# Side-chain changes in an antibody Fv designed against a phage tail assembly protein

Target, a phage tail assembly protein from Zooshikella ganghwensis (possibly one domain of it): MKQLFKLEYPITVNGETIEEISLRRPTVKDAKAVEQMGGGEIEFSINMLACLSGIDKRSLENLDMVDFEKLGDFFEKNFRPRQQ

Starting Fv: VH: QVQLQESGPGLVKPSETLSLTCSVSGGFNGRRSWTWIRQPPGKGLEWVGYIDNDGITTYNPSLKSRITISVAPSKNHFSLELTSMTAADTAVYYCARSNIFILSFFSYWGQGTLVTVSS VL: DIVMTQSPVSLPVTPGEPASISCNSSQSLLDKNGLNYLDWYLQKPGQSPKLMIYLAMIRAFGVPDRFSGSGSGTDFTLKISRVEAEDVGVYYCMQGFQAPNTFGPGTRVDIK

Co-folded model of the target and the binder:
């Protein structure tokens, strides 16, 4: 099941402007792949986003920082166990 | 390279309030959750509570009436207050958080600060 | 609260030999999407805990491949295929399934 995230600042992917990103839920395979790539916190984040969205990393590097922060919050709220 | 550092008094008198701050340097310090964990000397680890990016707190029920966790507007430090300290609260206090976009909980830990409750 | 237990309490090992640590939870840590919210941490003497394994089986970046995690539901295992001197410390499992997150009592691995 994929969930839609609307961008405040659209980005260009393969010559097309996109206004939203579709994210699927992470699997164990996704987490393994991203861990093997390594990198700092931002590199890890871009690799996970690429994995879950199917959008290439170079296009995702053009995300506005406001949208990057909101995507992090979206991930936290939608893909982690809720802490109550 | 993300670094977390706890700061505050190492000695607190019984019945007084502990106030600790965790400062964050390096890495991305925007929208995320922050956790306090403690470890009495020679003993195991105890989750104290956390605060999410929206300011929503969740506290360990065993301590919750005594805990306040808050985050600075800049998001580069957050605090723990623990009221009515007793000898049972003597511990090393750690701050911790995850990476963004990871499903583990505590990818980053501070060095820890020992707080001793002594009359 | 979810109660976490570990065995053994202490595990003296000879370098180069395997080690195995068990962790048990009082409730299932398996979510509806098939993920087990079980982390393993190593605390070396005088240091903060370090994340080794998450989701029961995924090595964190930089953790040697001699470390492996397995298990599901309520029973989990951490294995070290060939123990090295740098592996000495206390190993904790932790459930991330619900608050309060709770840790096992720890297993001390030491060179005999």
């Amino acid at each position: 099941m994929k969930q839609l995230f609307k961008l405040e600042y659209p980005i260009t992917v393969n010559g097309e402007t996109i206004e939203e990103i579709s994210l699927r839920r992470p699997t164990v395979k996704d987490a393994k792949a991203v861990e093997q790539m390594g990198g700092g916190e931002i590199e890890f984040s871009i690799n996970m986003l690429a994995c879950l969205s199917g959008i290439d990393k170079r296009s995702l590097e053009n995300l506005d920082m406001v949208d990057f922060e909101k995507l992090g919050d979206f991930f936290e709220k939608n893909f982690r166990p809720r802490q109550q | 390279q993300v670094q977390l550092q706890e700061s505050g008094p190492g000695l607190v008198k019984p019945s007084e309030t502990l106030s600790l701050t965790c400062s964050v340097s390096g890495g991305f310090n925007g929208r995320r959750s922050w956790t306090w964990i403690r470890q009495p000397p020679g003993k195991g680890l105890e989750w104290v509570g956390y605060i999410d990016n929206d300011g929503i707190t969740t506290y360990n029920p065993s301590l919750k009436s005594r805990i306040t966790i808050s985050v600075a507007p800049s998001k580069n430090h957050f605090s723990l207050e623990l009221t009515s300290m007793t000898a049972a609260d003597t511990a090393v206090y750690y701050c911790a958080r995850s990476n963004i976009f990871i499903l583990s909980f505590f990818s980053y830990w501070g060095q820890g600060t020992l707080v001793t409750v002594s009359s | 609260d979810i109660v976490m237990t570990q065995s053994p309490v202490s595990l003296p090992v000879t370098p180069g030999e395997p080690a195995s640590i068990s962790c048990n939870s009082s409730q299932s840590l398996l979510d509806k999407n098939g993920l087990n919210y079980l982390d393993w941490y190593l605390q070396k003497p005088g240091q903060s805990p370090k994340l080794m394994i998450y989701l029961a089986m995924i090595r964190a970046f930089g953790v040697p491949d001699r470390f492996s995690g397995s298990g599901s539901g309520t029973d989990f295992t951490l294995k070290i295929s060939r123990v090295e001197a740098e592996d000495v410390g206390v190993y904790y499992c932790m459930q991330g399934f619900q608050a309060p997150n709770t840790f096992g009592p720890g297993t001390r691995v030491d060179i005999k």

The target site was largely helical. It combined a mostly nonpolar patch (Phe44, Leu49, Phe68, Leu71, Phe75), several acidic residues (Glu35, Glu41, Glu76) and a terminal loop from Arg80 to Gln84. Numbering runs sequentially along each chain, without an antibody scheme.

All structures and binding outcomes were predictions, untested by experiment. Each candidate was made from and compared with the template, the best design up to that point.

## Heavy-chain Phe101 to Met and light-chain Phe61 to Tyr

Heavy-chain Phe101, in CDR-H3, lay against target Ser45, Met48, Leu49, Phe68, Leu71, Gly72 and Phe75. Light-chain Phe61, in CDR-L2, touched target Gly38 and hydrogen-bonded to Glu35 through its backbone. Changing them to Met and Tyr was expected to leave binding about as it was, and the template stayed. Met101 lost target Met48 and Phe68, while Tyr61 added Phe44, so loss and gain may have cancelled.

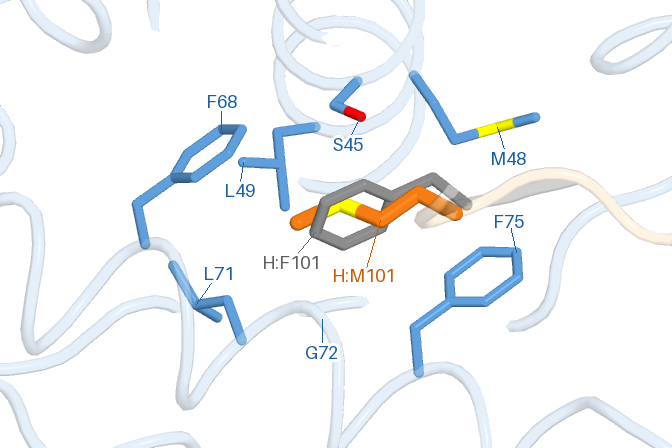
Heavy-chain Phe101 (gray) to Met (orange), with target residues including Met48, Phe68 and Phe75 in blue. Throughout, dashed lines are the polar contacts of just the one model drawn; the text counts only contacts that most of the models share.

## Heavy-chain Phe28 to Ser

Phe28, in CDR-H1, rested on target Ile42, Met65, Phe68 and Glu69, with a backbone hydrogen bond to Glu41. The Ser variant was predicted to bind about equally and was not kept. Only the backbone bond survived, suggesting that the ring contributed little despite its many neighbours.

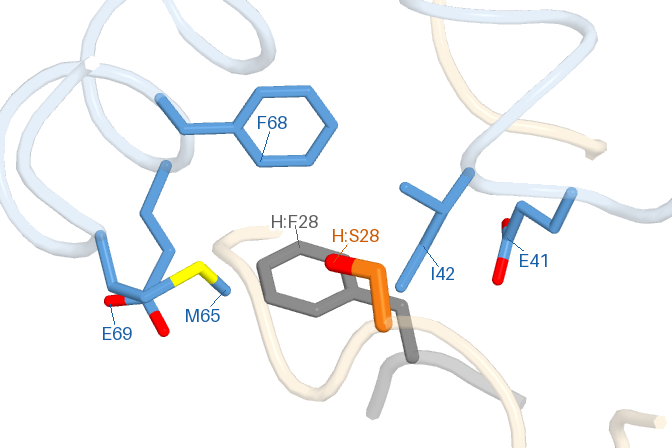
Heavy-chain Phe28 to Ser, with target Glu41, Ile42, Met65, Phe68 and Glu69.

## Light-chain Tyr54 to Leu

Framework residue Tyr54 lay against target Glu35 and hydrogen-bonded to it. With Leu, the computed verdict was weaker binding. Leu kept the packing but had no hydroxyl to offer the carboxylate, the likely cause of the decline.

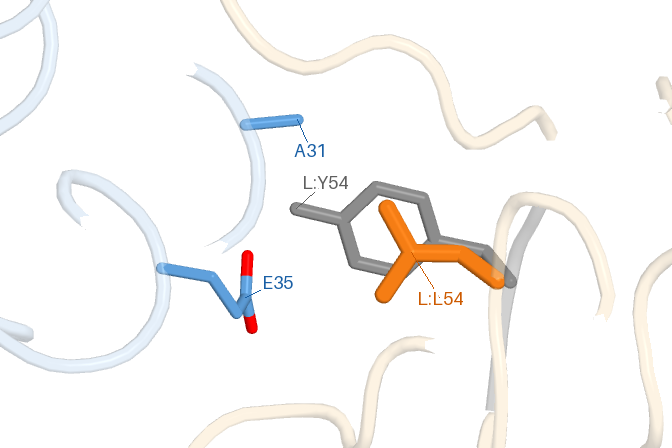
Light-chain Tyr54 to Leu, with target Ala31 and Glu35.

## Heavy-chain Ser104 to Lys

Ser104, in CDR-H3, made a backbone hydrogen bond to target Arg80. The change to Lys was expected to weaken binding. Lys formed a salt bridge with target Glu35 and touched Phe44, and polar contacts appeared elsewhere. However, both heavy-chain positions 104 and 98 lost their bonds to target Arg80, as did heavy-chain Thr58 to target Gln83. Accommodating the long side chain probably loosened the hold on the terminal loop.

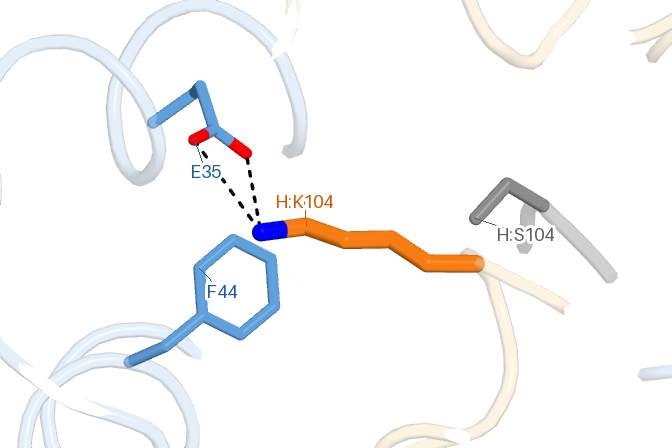
Heavy-chain Ser104 to Lys, with target Glu35 and Phe44.

## Light-chain Asn101 to Leu

Asn101, in CDR-L3, hydrogen-bonded to target Gln83. The Leu variant bound less well in the prediction. Leu only grazed Gln83, which also lost its bond to heavy-chain Thr58 while gaining one to the light-chain Ala99 backbone. An amide appeared to suit this polar partner better than a hydrocarbon.

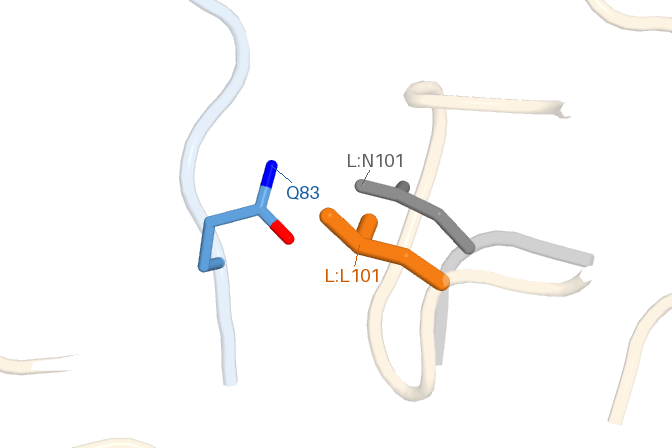
Light-chain Asn101 to Leu, with target Gln83.

## Heavy-chain Phe101 to Leu

The Phe101 ring spanned the target's nonpolar patch, including Met48, Phe68, Leu71 and Gly72. For Leu, the verdict was poorer predicted binding. Only target Ser45, Leu49 and Phe75 stayed in contact. Leu was probably too short: the longer Met had still reached Leu71 and Gly72, although it came with a second change.

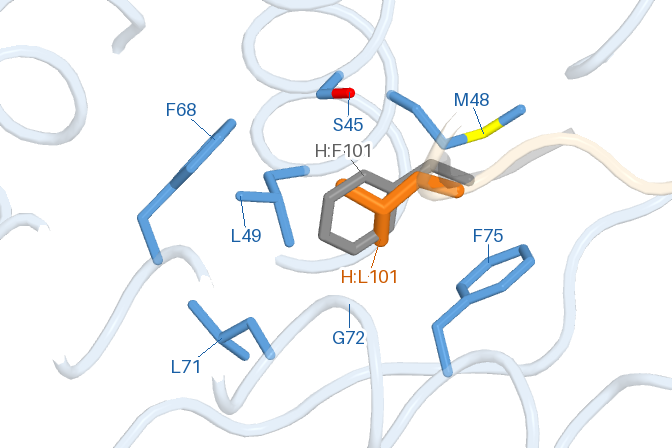
Heavy-chain Phe101 to Leu, with target residues including Leu49, Phe68, Leu71 and Phe75.

## Heavy-chain Asn99 to Arg

Asn99, in CDR-H3, made only glancing contact with target Glu41, Phe44 and Arg80. Changing it to Arg was expected to improve binding, and this candidate became the template. Arg formed a salt bridge with target Glu35 and lay against Phe44. Heavy-chain Lys104 had found the same partners, but position 99 apparently reached them with less disruption.

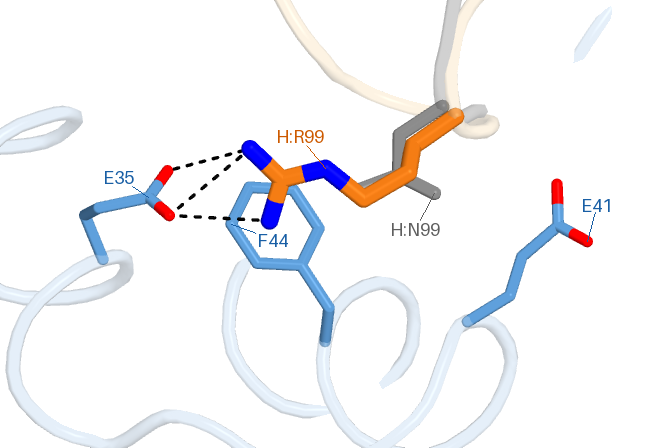
Heavy-chain Asn99 to Arg, with target Glu35, Glu41 and Phe44.

## Heavy-chain Leu103 to Ser and light-chain Tyr54 to Met

Heavy-chain Leu103, in CDR-H3, nestled against target Pro26, Phe75 and Phe79, while light-chain Tyr54 bonded to target Glu35. The variant with Ser and Met was predicted to bind far worse. Ser103 found no stable contact, Met54 touched Glu35 without a hydrogen bond, and heavy-chain Ser98 and Ser104 lost their bonds to target Arg80. Lost nonpolar burial may have compounded the missing hydroxyl, but neither change was tested alone.

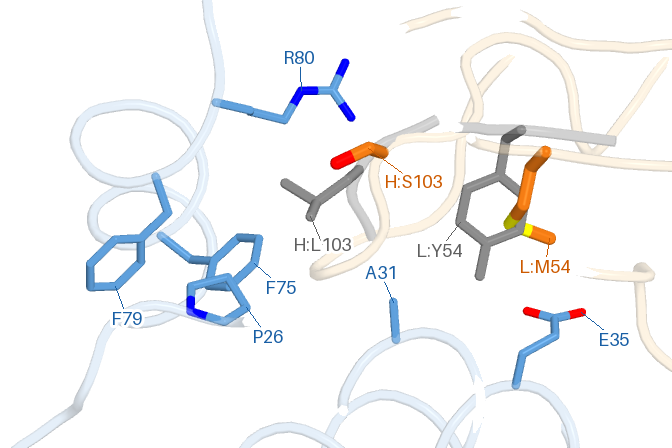
Heavy-chain Leu103 to Ser and light-chain Tyr54 to Met, with target residues including Pro26, Glu35, Phe75 and Phe79.

## Heavy-chain Thr58 to Leu and light-chain Tyr54 to Val

In this template, heavy-chain Thr58 in CDR-H2 only brushed target Gln83 and Gln84, and light-chain Tyr54 held target Glu35. With Leu and Val, the computed verdict was much weaker binding. Leu58 remained peripheral, and Val54 touched Glu35 without bonding. Light-chain Phe61 also lost its bond to Glu35, and some packing on target Val28 and Phe44 disappeared. Disruption around Glu35 was a plausible cause, though the two changes were not separated.

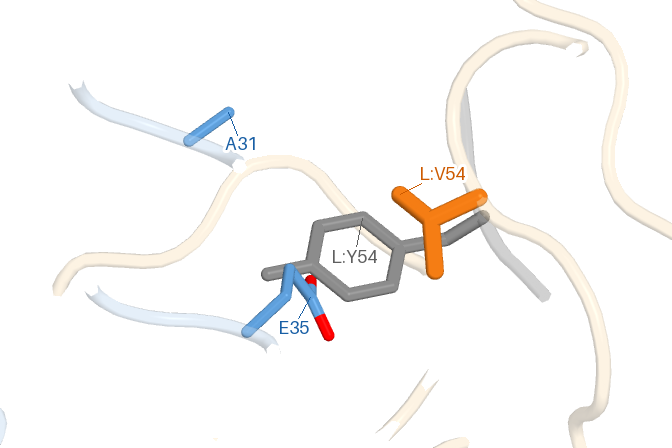
Light-chain Tyr54 to Val, with target Ala31 and Glu35.

## Light-chain Tyr37 to Ile and Arg59 to Lys

Tyr37, in CDR-L1, rested on target Pro81, and Arg59, in CDR-L2, scarcely reached target Glu35. Ile and Lys together were expected to weaken binding. Both kept those contacts, but heavy-chain Ser33 and Tyr50 lost hydrogen bonds to target Glu76, and heavy-chain Leu103 left target Pro26. The cost may have come indirectly, through a shift in the pose.

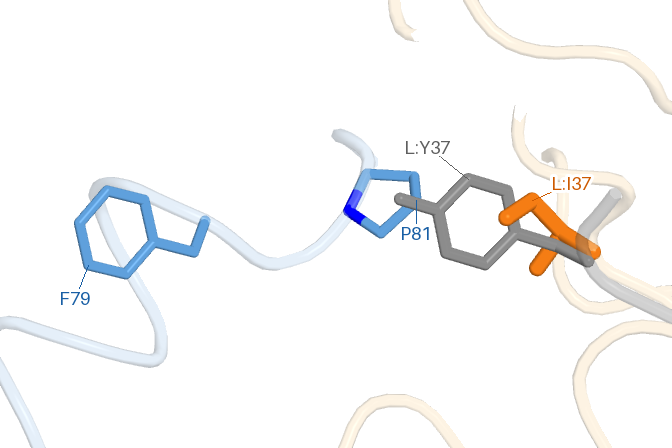
Light-chain Tyr37 to Ile, with target Phe79 and Pro81.

## Heavy-chain Arg31 to Lys

Arg31, in CDR-H1, leaned on target Glu69. The Lys variant was modelled as the weaker binder. Lys made no lasting contact, and the same contacts with target Glu76 and Pro26 were lost again. Since the charge was unchanged, arginine's reach or flat guanidinium group may have mattered.

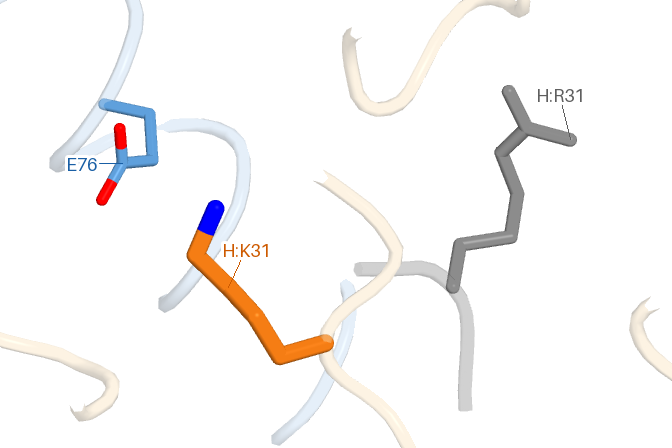
Heavy-chain Arg31 to Lys, with the old binder overlaid on the new pose and target Glu76 drawn.

## Heavy-chain Arg32 to His and Ser98 to His

Arg32, in CDR-H1, had only marginal contact with target Glu41 in this template, while Ser98, in CDR-H3, hydrogen-bonded to target Arg80. The verdict on the two histidines was a large drop in predicted binding. The complex could not be modelled reliably, so no contacts were available to explain it.

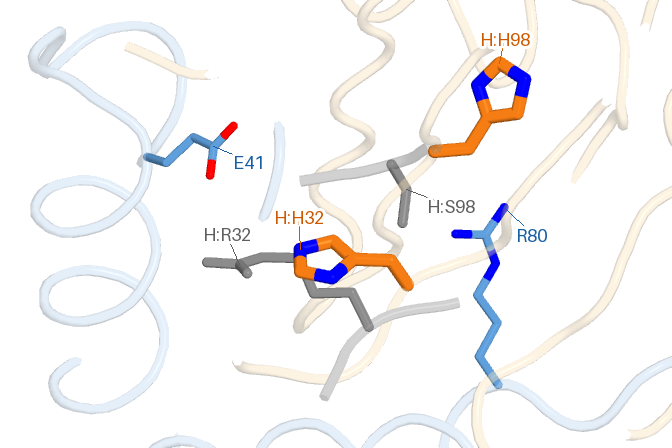
Heavy-chain Arg32 to His and Ser98 to His, with target Glu41 and Arg80.

## Heavy-chain Ile100 to Met and light-chain Phe97 to Met

Heavy-chain Ile100, in CDR-H3, touched target Glu41 and bonded to it through the backbone. Light-chain Phe97, in CDR-L3, skimmed target Pro81, Arg82 and Gln83. Met at both positions was expected to improve binding, and both changes entered the template. Met100 kept its contacts and added target Phe68, while Met97 stayed peripheral. Heavy-chain Arg99 also settled against target Glu41, and light-chain Tyr37 bonded to the target Phe79 backbone. An unbranched side chain may have reached the nonpolar patch more easily, but the gain belonged to the pair.

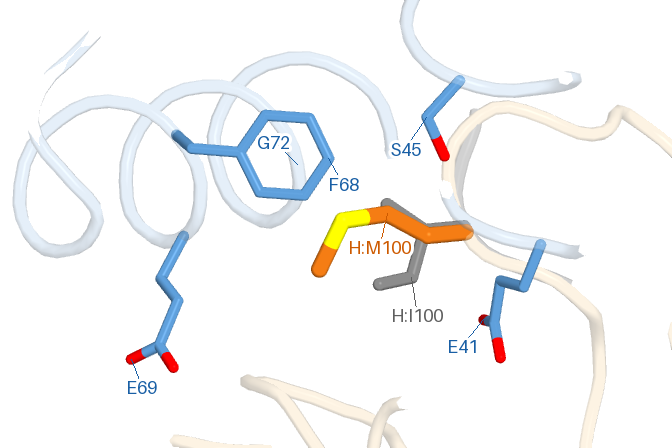
Heavy-chain Ile100 to Met, with target residues including Glu41, Ser45 and Phe68.

## Heavy-chain Ile102 to Ser and light-chain Ala60 to Leu

Heavy-chain Ile102, in CDR-H3, sat against target Phe44, and light-chain Ala60, in CDR-L2, hardly met target Glu35. The variant with Ser and Leu was predicted to bind better and became the template. Leu60 stayed marginal, while Ser102 kept Phe44 and gained a backbone hydrogen bond to target Arg80. The heavy-chain Met100 backbone also bonded to target Ser45. Among the losses, heavy-chain Ser98 released Arg80 and heavy-chain Leu103 left target Phe79. The smaller residue may have let CDR-H3 settle closer, although neither change was isolated.

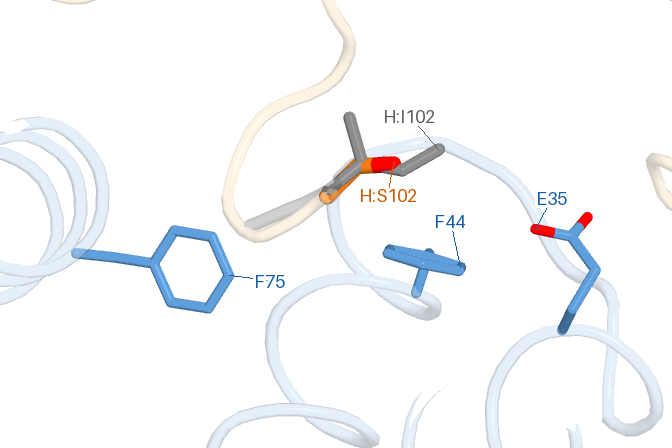
Heavy-chain Ile102 to Ser, with target Glu35, Phe44 and Phe75.

## Heavy-chain Tyr50 to Phe

Tyr50, in CDR-H2, hydrogen-bonded to target Glu76 and lay against Gln83. With Phe, the computed verdict was roughly steady binding, and the template was retained. The ring still met Gln83, and the lost hydroxyl seemed dispensable, perhaps because heavy-chain Ser33 also bonded to Glu76.

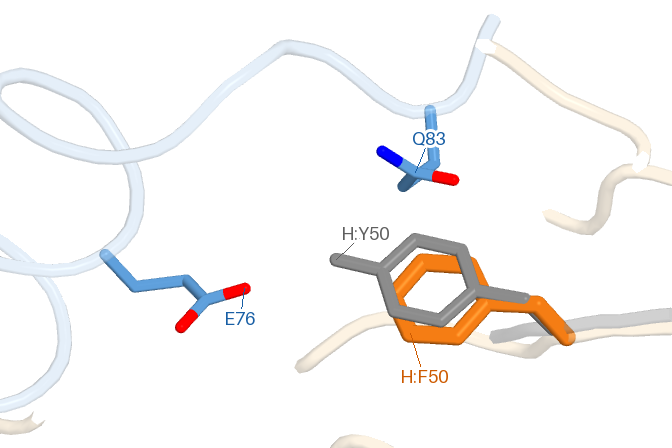
Heavy-chain Tyr50 to Phe, with target Glu76 and Gln83.

## The resulting design and the target's preferences

The best design overall: VH: QVQLQESGPGLVKPSETLSLTCSVSGGFNGRRSWTWIRQPPGKGLEWVGYIDNDGITTYNPSLKSRITISVAPSKNHFSLELTSMTAADTAVYYCARSRMFSLSFFSYWGQGTLVTVSS VL: DIVMTQSPVSLPVTPGEPASISCNSSQSLLDKNGLNYLDWYLQKPGQSPKLMIYLAMIRLFGVPDRFSGSGSGTDFTLKISRVEAEDVGVYYCMQGMQAPNTFGPGTRVDIK

It carried heavy-chain Asn99 to Arg, Ile100 to Met and Ile102 to Ser, with light-chain Ala60 to Leu and Phe97 to Met. Its predicted binding was far better than that of the starting Fv, and its interface was modelled with confidence.

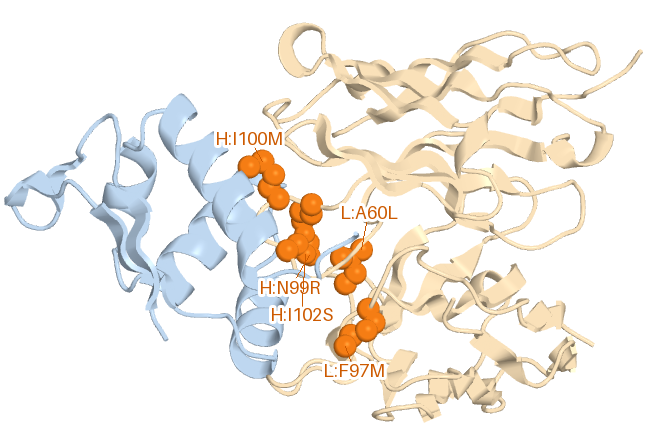
The final complex, with the target pale blue, the Fv pale orange and the changed side chains as orange spheres.

The predictions favored an interface centred on CDR-H3. Heavy-chain Phe101 and Leu103 supplied large nonpolar side chains around target Phe75, and heavy-chain Arg99 supplied a long, positive one for target Glu35. A flexible Met at heavy-chain 100 and a small Ser at 102 were also favored, each within a paired change. Around this core, the models preferred light-chain Tyr54 bonded to target Glu35, light-chain Asn101 bonded to target Gln83, Arg at heavy-chain 31, and CDR-H3 backbone bonds to target Arg80.

The predictions disfavored shortening heavy-chain Phe101 to Leu, placing Lys at heavy-chain 104, and exchanging light-chain Tyr54 or Asn101 for nonpolar residues. Pairs that removed heavy-chain Leu103 or light-chain Tyr37, or put His at heavy-chain 32 and 98, also fared poorly. The heavy-chain Phe28 ring and Tyr50 hydroxyl could each be removed at little predicted cost.